# Fitting a nanobody to a DUF3368 domain

A mostly nonpolar surface offers a binder plenty of carbon to bury but few directional interactions to hold it in register. This was the problem posed by a site on a DUF3368 domain-containing protein from Cyanophyceae, where hydrophobic helices and a loop surround a lone aspartate. All structures and outcomes here were computed, and no binding was measured.

Target sequence: MIDEQLGRQIAIEHNLKITGILGILIEAKRQGFIPLVKPILDDLINIAQFWVNPSLYNRILSIVRES

Starting nanobody: QVQLQESGGGLVQPGGSLRLSCIASGRTSGIASIGWFRQVPGKERTFVSGILILSGGTYYVNSVKGRFTISRDRAKNTVYLQMNSLKPEDTAVYYCAALDLLEIRPYWGQGTQVTVSS

Numbering runs sequentially along each chain, without an antibody scheme. The target site comprised helical residues from Gly20 to Ala28, a loop from Gly32 to Leu36, and more helical residues from Pro39 to Ala48. The starting nanobody served as the first working design.

## Trial 1: Ile31Phe/Tyr59Ile

The Ile31Phe/Tyr59Ile variant was predicted to bind more weakly than the working design. In the binder, Ile31 of CDR1 had made no steady target contact, while Tyr59 of CDR2 had rested on target Pro35. The variant could not be placed reliably, and neither change could be blamed individually.

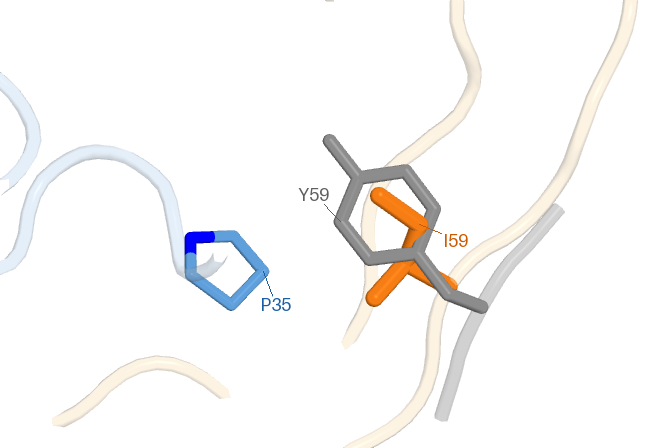
Tyr59Ile beside target Pro35, with the old side chain gray, the new one orange and the target blue. In every panel, a dashed line is a polar contact in that particular model; the text counts only contacts that most of the models share.

## Trial 2: Pro106Leu

With Pro106Leu, the computed affinity fell. Pro106 in the binder's CDR3 had lain against target Phe33. Leucine frees a backbone that proline restrains, but the variant's pose was too uncertain to explain the loss.

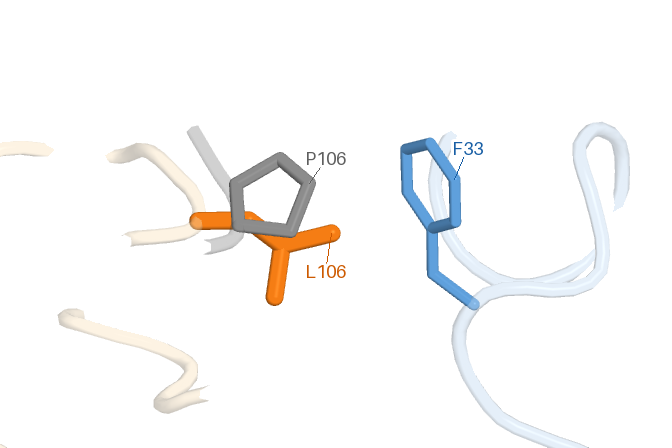
Pro106Leu beside target Phe33.

## Trial 3: Leu101Pro

The Leu101Pro mutant looked like a step backward in the prediction. Binder Leu101, in CDR3, had nestled against target Ile21 and Leu44. No dependable pose emerged for proline, which may have reached these residues poorly or bent the loop.

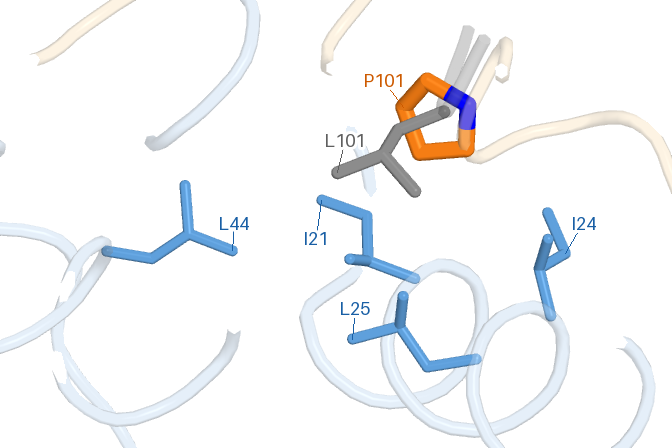
Leu101Pro with target Ile21, Ile24, Leu25 and Leu44.

## Trial 4: Leu52Ile

The Leu52Ile variant was expected to show weaker binding than the working design. Leu52 in the binder's CDR2 had covered target Pro39 and Ile40. Isoleucine branches closer to the backbone and perhaps fitted less well, though its contacts could not be assigned.

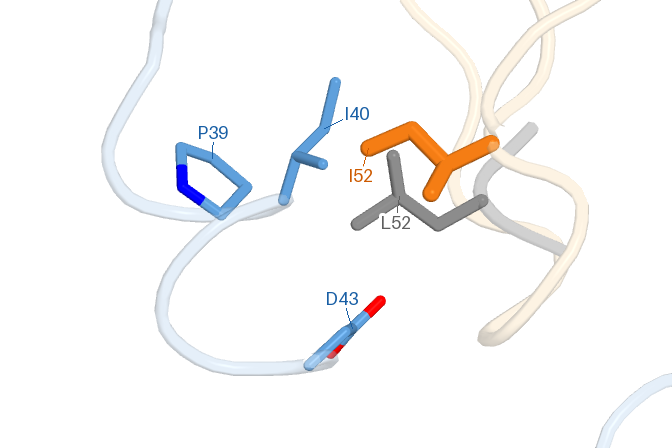
Leu52Ile with target Pro39, Ile40 and Asp43.

## Trial 5: Ile104Arg

With Ile104Arg, the predicted affinity rose, and the change entered the working design. Binder Ile104, in CDR3, had only grazed target Ile24, whereas arginine settled against it. No salt bridge appeared, so the benefit probably came from reach: arginine can lay its carbon chain on a nonpolar surface while its charged tip stays in water.

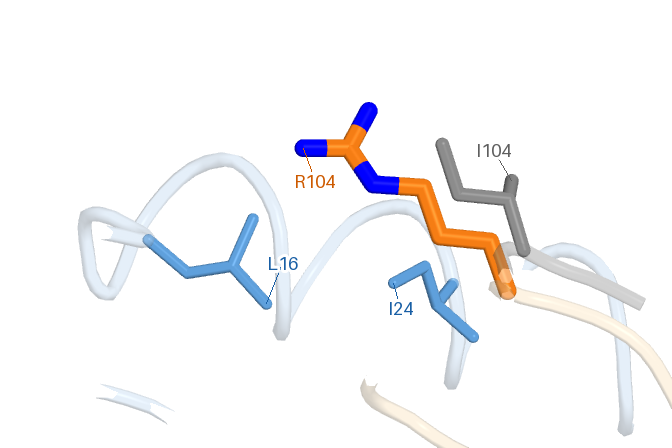
Ile104Arg with target Leu16 and Ile24.

## Trial 6: Ala97Ile

As modelled, the Ala97Ile mutant looked like a wash and was not kept. Neither side chain at this CDR3 position touched the target steadily. Binder framework residue Phe37 gained contact with target Gly32, without evident benefit.

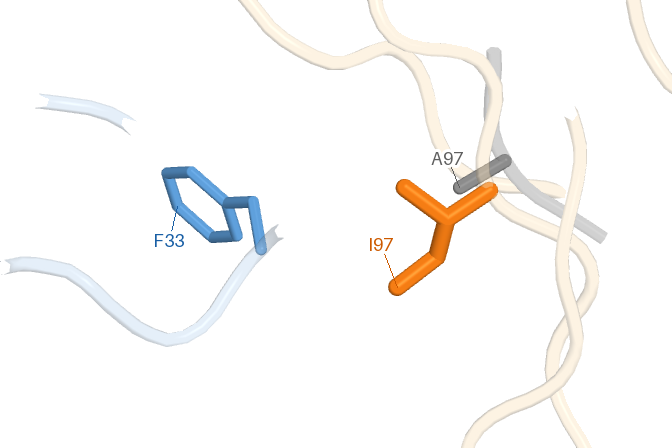
Ala97Ile with target Phe33.

## Trial 7: Ser33Trp

The Ser33Trp variant was predicted to bind more strongly than the working design, and it was carried forward. Ser33 in the binder's CDR1 had scarcely reached target Ile34 and Ile40. Tryptophan lay against target Phe33, Ile34 and Pro35 and formed a hydrogen bond to the backbone of that phenylalanine.

An indole combines a broad nonpolar face with an NH donor, which plausibly suited a hydrophobic loop with an available backbone carbonyl. The gain came even though binder Leu54 lost contact with target Leu44.

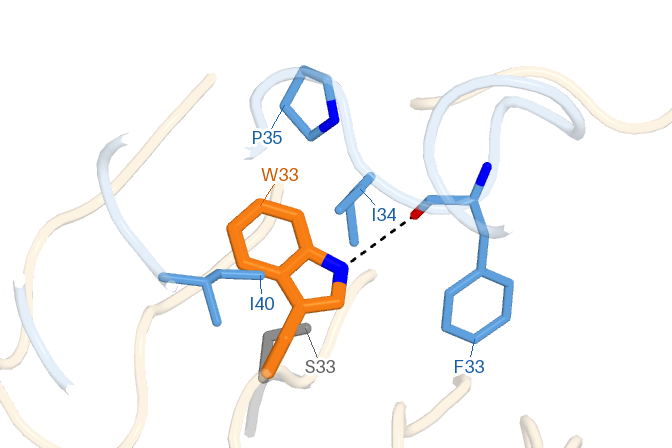
Ser33Trp with target Phe33, Ile34, Pro35 and Ile40.

## Trial 8: Leu101Phe

With Leu101Phe, the modelled affinity fell sharply. Binder Leu101 had by then been touching target Ile21, Leu25 and Leu44. Phenylalanine kept those partners and added target Ile24 and Ile40, so the contacts alone did not explain the loss. A rigid, flat ring may have fitted poorly between the helices despite touching more of them.

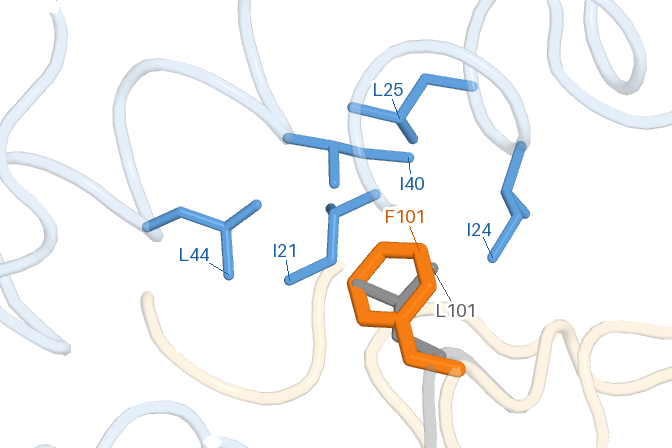
Leu101Phe with target Ile21, Ile24, Leu25, Ile40 and Leu44, the old binder overlaid on the new pose.

## Trial 9: Leu54Tyr

The Leu54Tyr mutant looked like a large step backward in the prediction. At this CDR2 position, leucine and tyrosine both leaned on target Asp43 and Ile47, leaving the drop unexplained by contacts. The extra bulk or the hydroxyl may have been hard to accommodate.

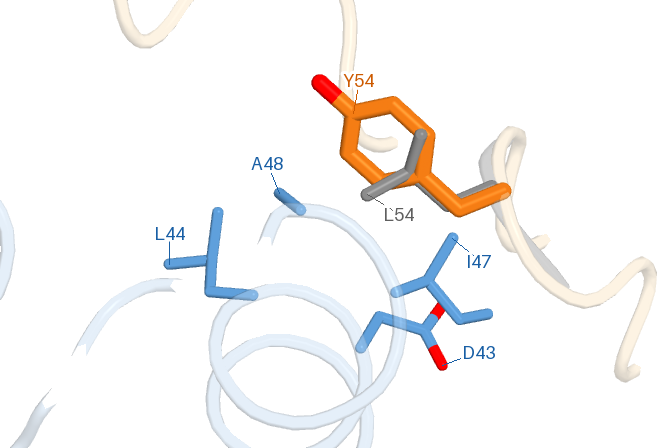
Leu54Tyr with target Asp43, Leu44, Ile47 and Ala48.

## Trial 10: Ala32Val/Ala98Ile

The Ala32Val/Ala98Ile variant was expected to bind on par with the working design, which stayed unchanged. In the binder's CDR1, Val32 firmed up alanine's glancing contact with target Ile40. In CDR3, position 98 merely brushed target Phe33 both before and after. The added hydrophobic bulk brought no clear net advantage.

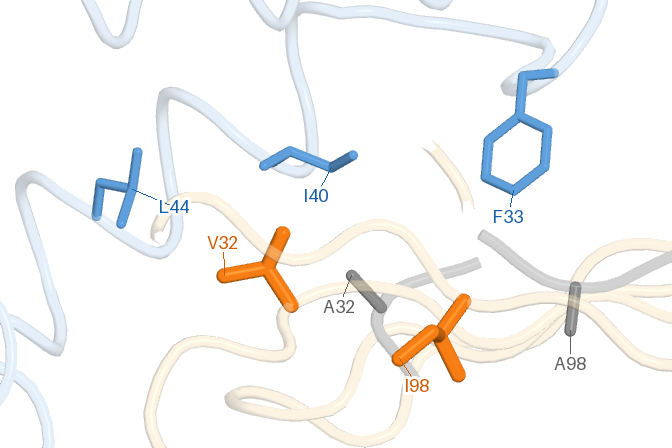
Ala32Val/Ala98Ile with target Phe33, Ile40 and Leu44.

## Trial 11: Leu52Ile

With Leu52Ile, now made in a binder carrying Trp33 and Arg104, the computed affinity fell again. This time the pose could be read, and isoleucine met target Pro39 and Ile40 just as leucine had. The unchanged partners offered no explanation, but a loss in both backgrounds suggested that branching near the backbone suited this position poorly.

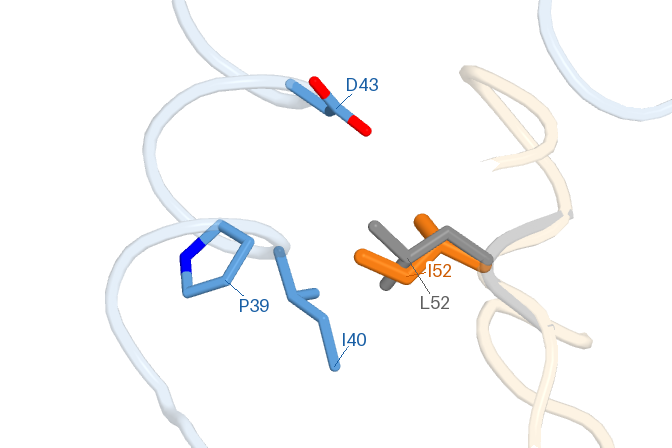
Leu52Ile with target Pro39, Ile40 and Asp43, the old binder overlaid on the new pose.

## Trial 12: Leu52Ile/Ser55Asn

As modelled, the Leu52Ile/Ser55Asn mutant looked like a major setback. In the binder's CDR2, Leu52 had covered target Pro39 and Ile40, while Ser55 had made both backbone and side-chain hydrogen bonds with target Asp43. The variant had no trustworthy pose. Because it fared worse than Leu52Ile alone, asparagine probably added to the damage, perhaps by being too long for serine's bonding geometry.

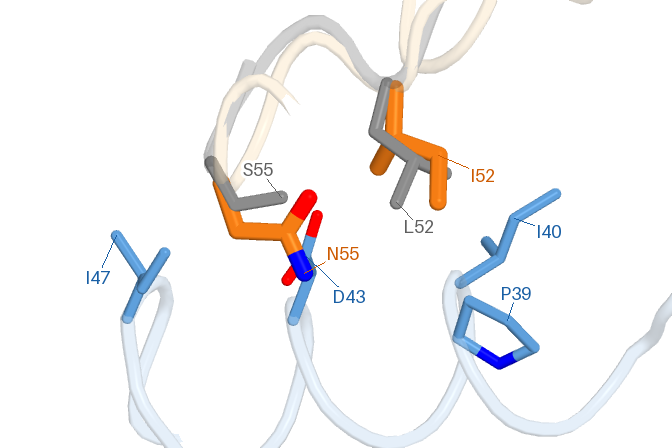
Leu52Ile/Ser55Asn with target Pro39, Ile40, Asp43 and Ile47, the variant overlaid on the earlier design's pose.

## Trial 13: Trp33Tyr

The Trp33Tyr variant was predicted to bind more weakly than the working design. The binder's tyrosine retained contact with target Ile34 and Pro35 and reached Ile40, but lost both the packing against target Phe33 and the hydrogen bond to its backbone. An aromatic ring alone apparently could not replace the indole's shape and donor placement.

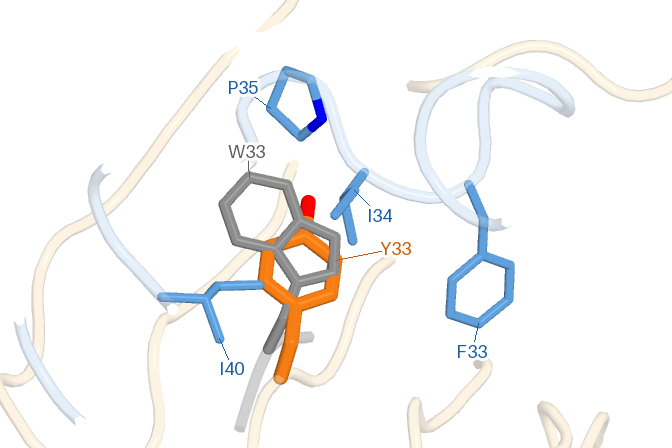
Trp33Tyr with target Phe33, Ile34, Pro35 and Ile40.

## Trial 14: Ser55Asp

With Ser55Asp, the predicted affinity dropped steeply. Where binder Ser55 had hydrogen-bonded to target Asp43, aspartate brought one negative charge up against another, so repulsion and the lost bonds were the likely causes. Farther off, binder Trp33 also lost its hydrogen bond to the backbone of target Phe33.

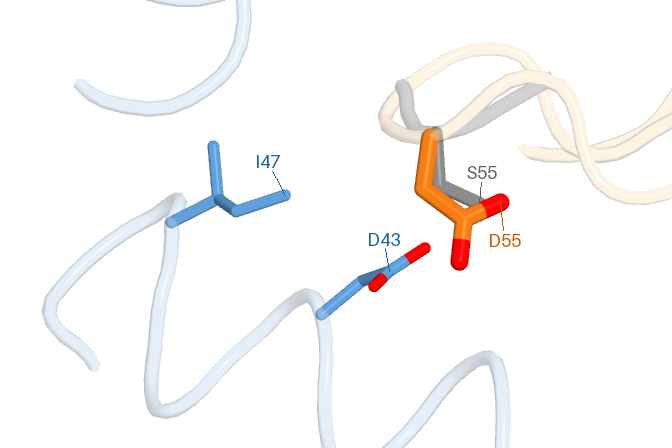
Ser55Asp with target Asp43 and Ile47, the old binder overlaid on the new pose.

## Trial 15: Tyr59Val/Pro106Thr

The Tyr59Val/Pro106Thr mutant looked like a step backward in the calculation. Binder Tyr59 had by then been resting on target Pro39, whereas valine met target Pro35. Binder position 106 stayed against target Phe33. Either the smaller valine or the more polar threonine could have weakened the packing, and the trial did not separate them.

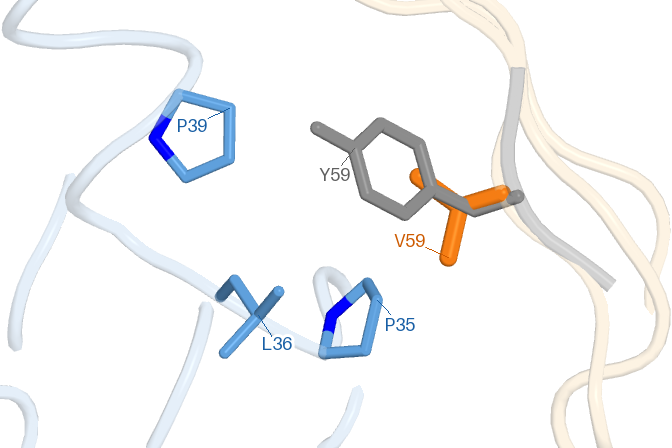
Tyr59Val with target Pro35, Leu36 and Pro39.

## Trial 16: Leu52Arg/Pro106Leu

The Leu52Arg/Pro106Leu variant was expected to show stronger binding than the working design, and both changes were kept. Binder Arg52 preserved leucine's contacts with target Pro39 and Ile40, then extended against target Asp43 to form a salt bridge. Binder Leu106 took over proline's contact with target Phe33. Elsewhere in the binder, Leu54 regained target Leu44, Phe47 left target Pro35, and Ser55 lost its backbone hydrogen bond with target Asp43.

The salt bridge was an attractive explanation, especially as Pro106Leu alone had been unfavorable. That earlier trial used a different background, however, and Leu52Arg was never tried alone, so the credit belonged to the pair.

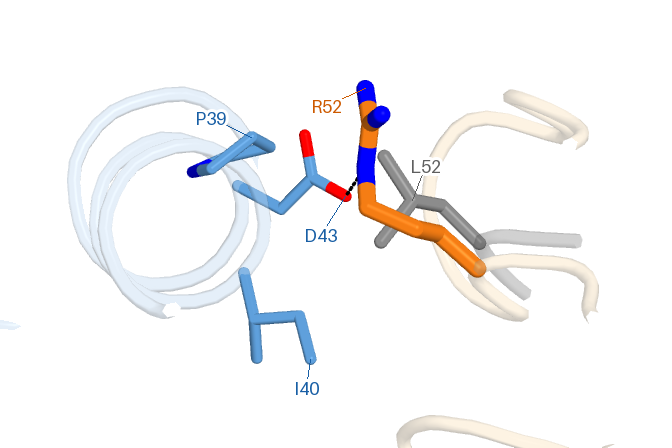
Leu52Arg with target Pro39, Ile40 and Asp43.

## The resulting design

The best design carried Ser33Trp/Leu52Arg/Ile104Arg/Pro106Leu. It was predicted to be far better than the starting nanobody, and its interface was modelled with confidence.

Final sequence: QVQLQESGGGLVQPGGSLRLSCIASGRTSGIAWIGWFRQVPGKERTFVSGIRILSGGTYYVNSVKGRFTISRDRAKNTVYLQMNSLKPEDTAVYYCAALDLLERRLYWGQGTQVTVSS

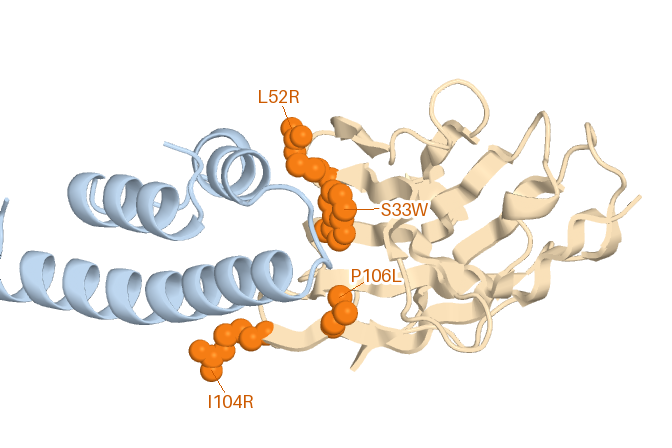
The whole final complex, with the target pale blue, the binder pale orange and the side chains that differ from the start as orange spheres.

## What this target wants from a binder

At the target's loop, the predictions favored tryptophan at binder position 33, covering target Ile34, Pro35 and nearby Ile40 while hydrogen-bonding to the backbone of target Phe33. Binder Phe37 and Leu106 supplied nonpolar contact with that phenylalanine, and binder Tyr59 rested on target Pro35.

Along the helices, they favored aliphatic packing: binder Leu101 against target Ile21, Leu25 and Leu44, and binder Leu54 against target Asp43, Leu44 and Ile47. The long binder Arg104 reached target Gly20 and Ile24, while binder Leu99, never varied, covered target Ala28.

Around target Asp43, they favored a small hydrogen-bond donor, serine, at binder position 55. Arginine at binder position 52 combined packing with a complementary charge, although it was assessed only together with Leu106.

The binder changes they disfavored were a negative charge at 55 and probably asparagine there too, tyrosine at 33 or 54, phenylalanine or proline at 101, and isoleucine at 52. Extra hydrophobic bulk at 32, 97 and 98 brought no predicted gain.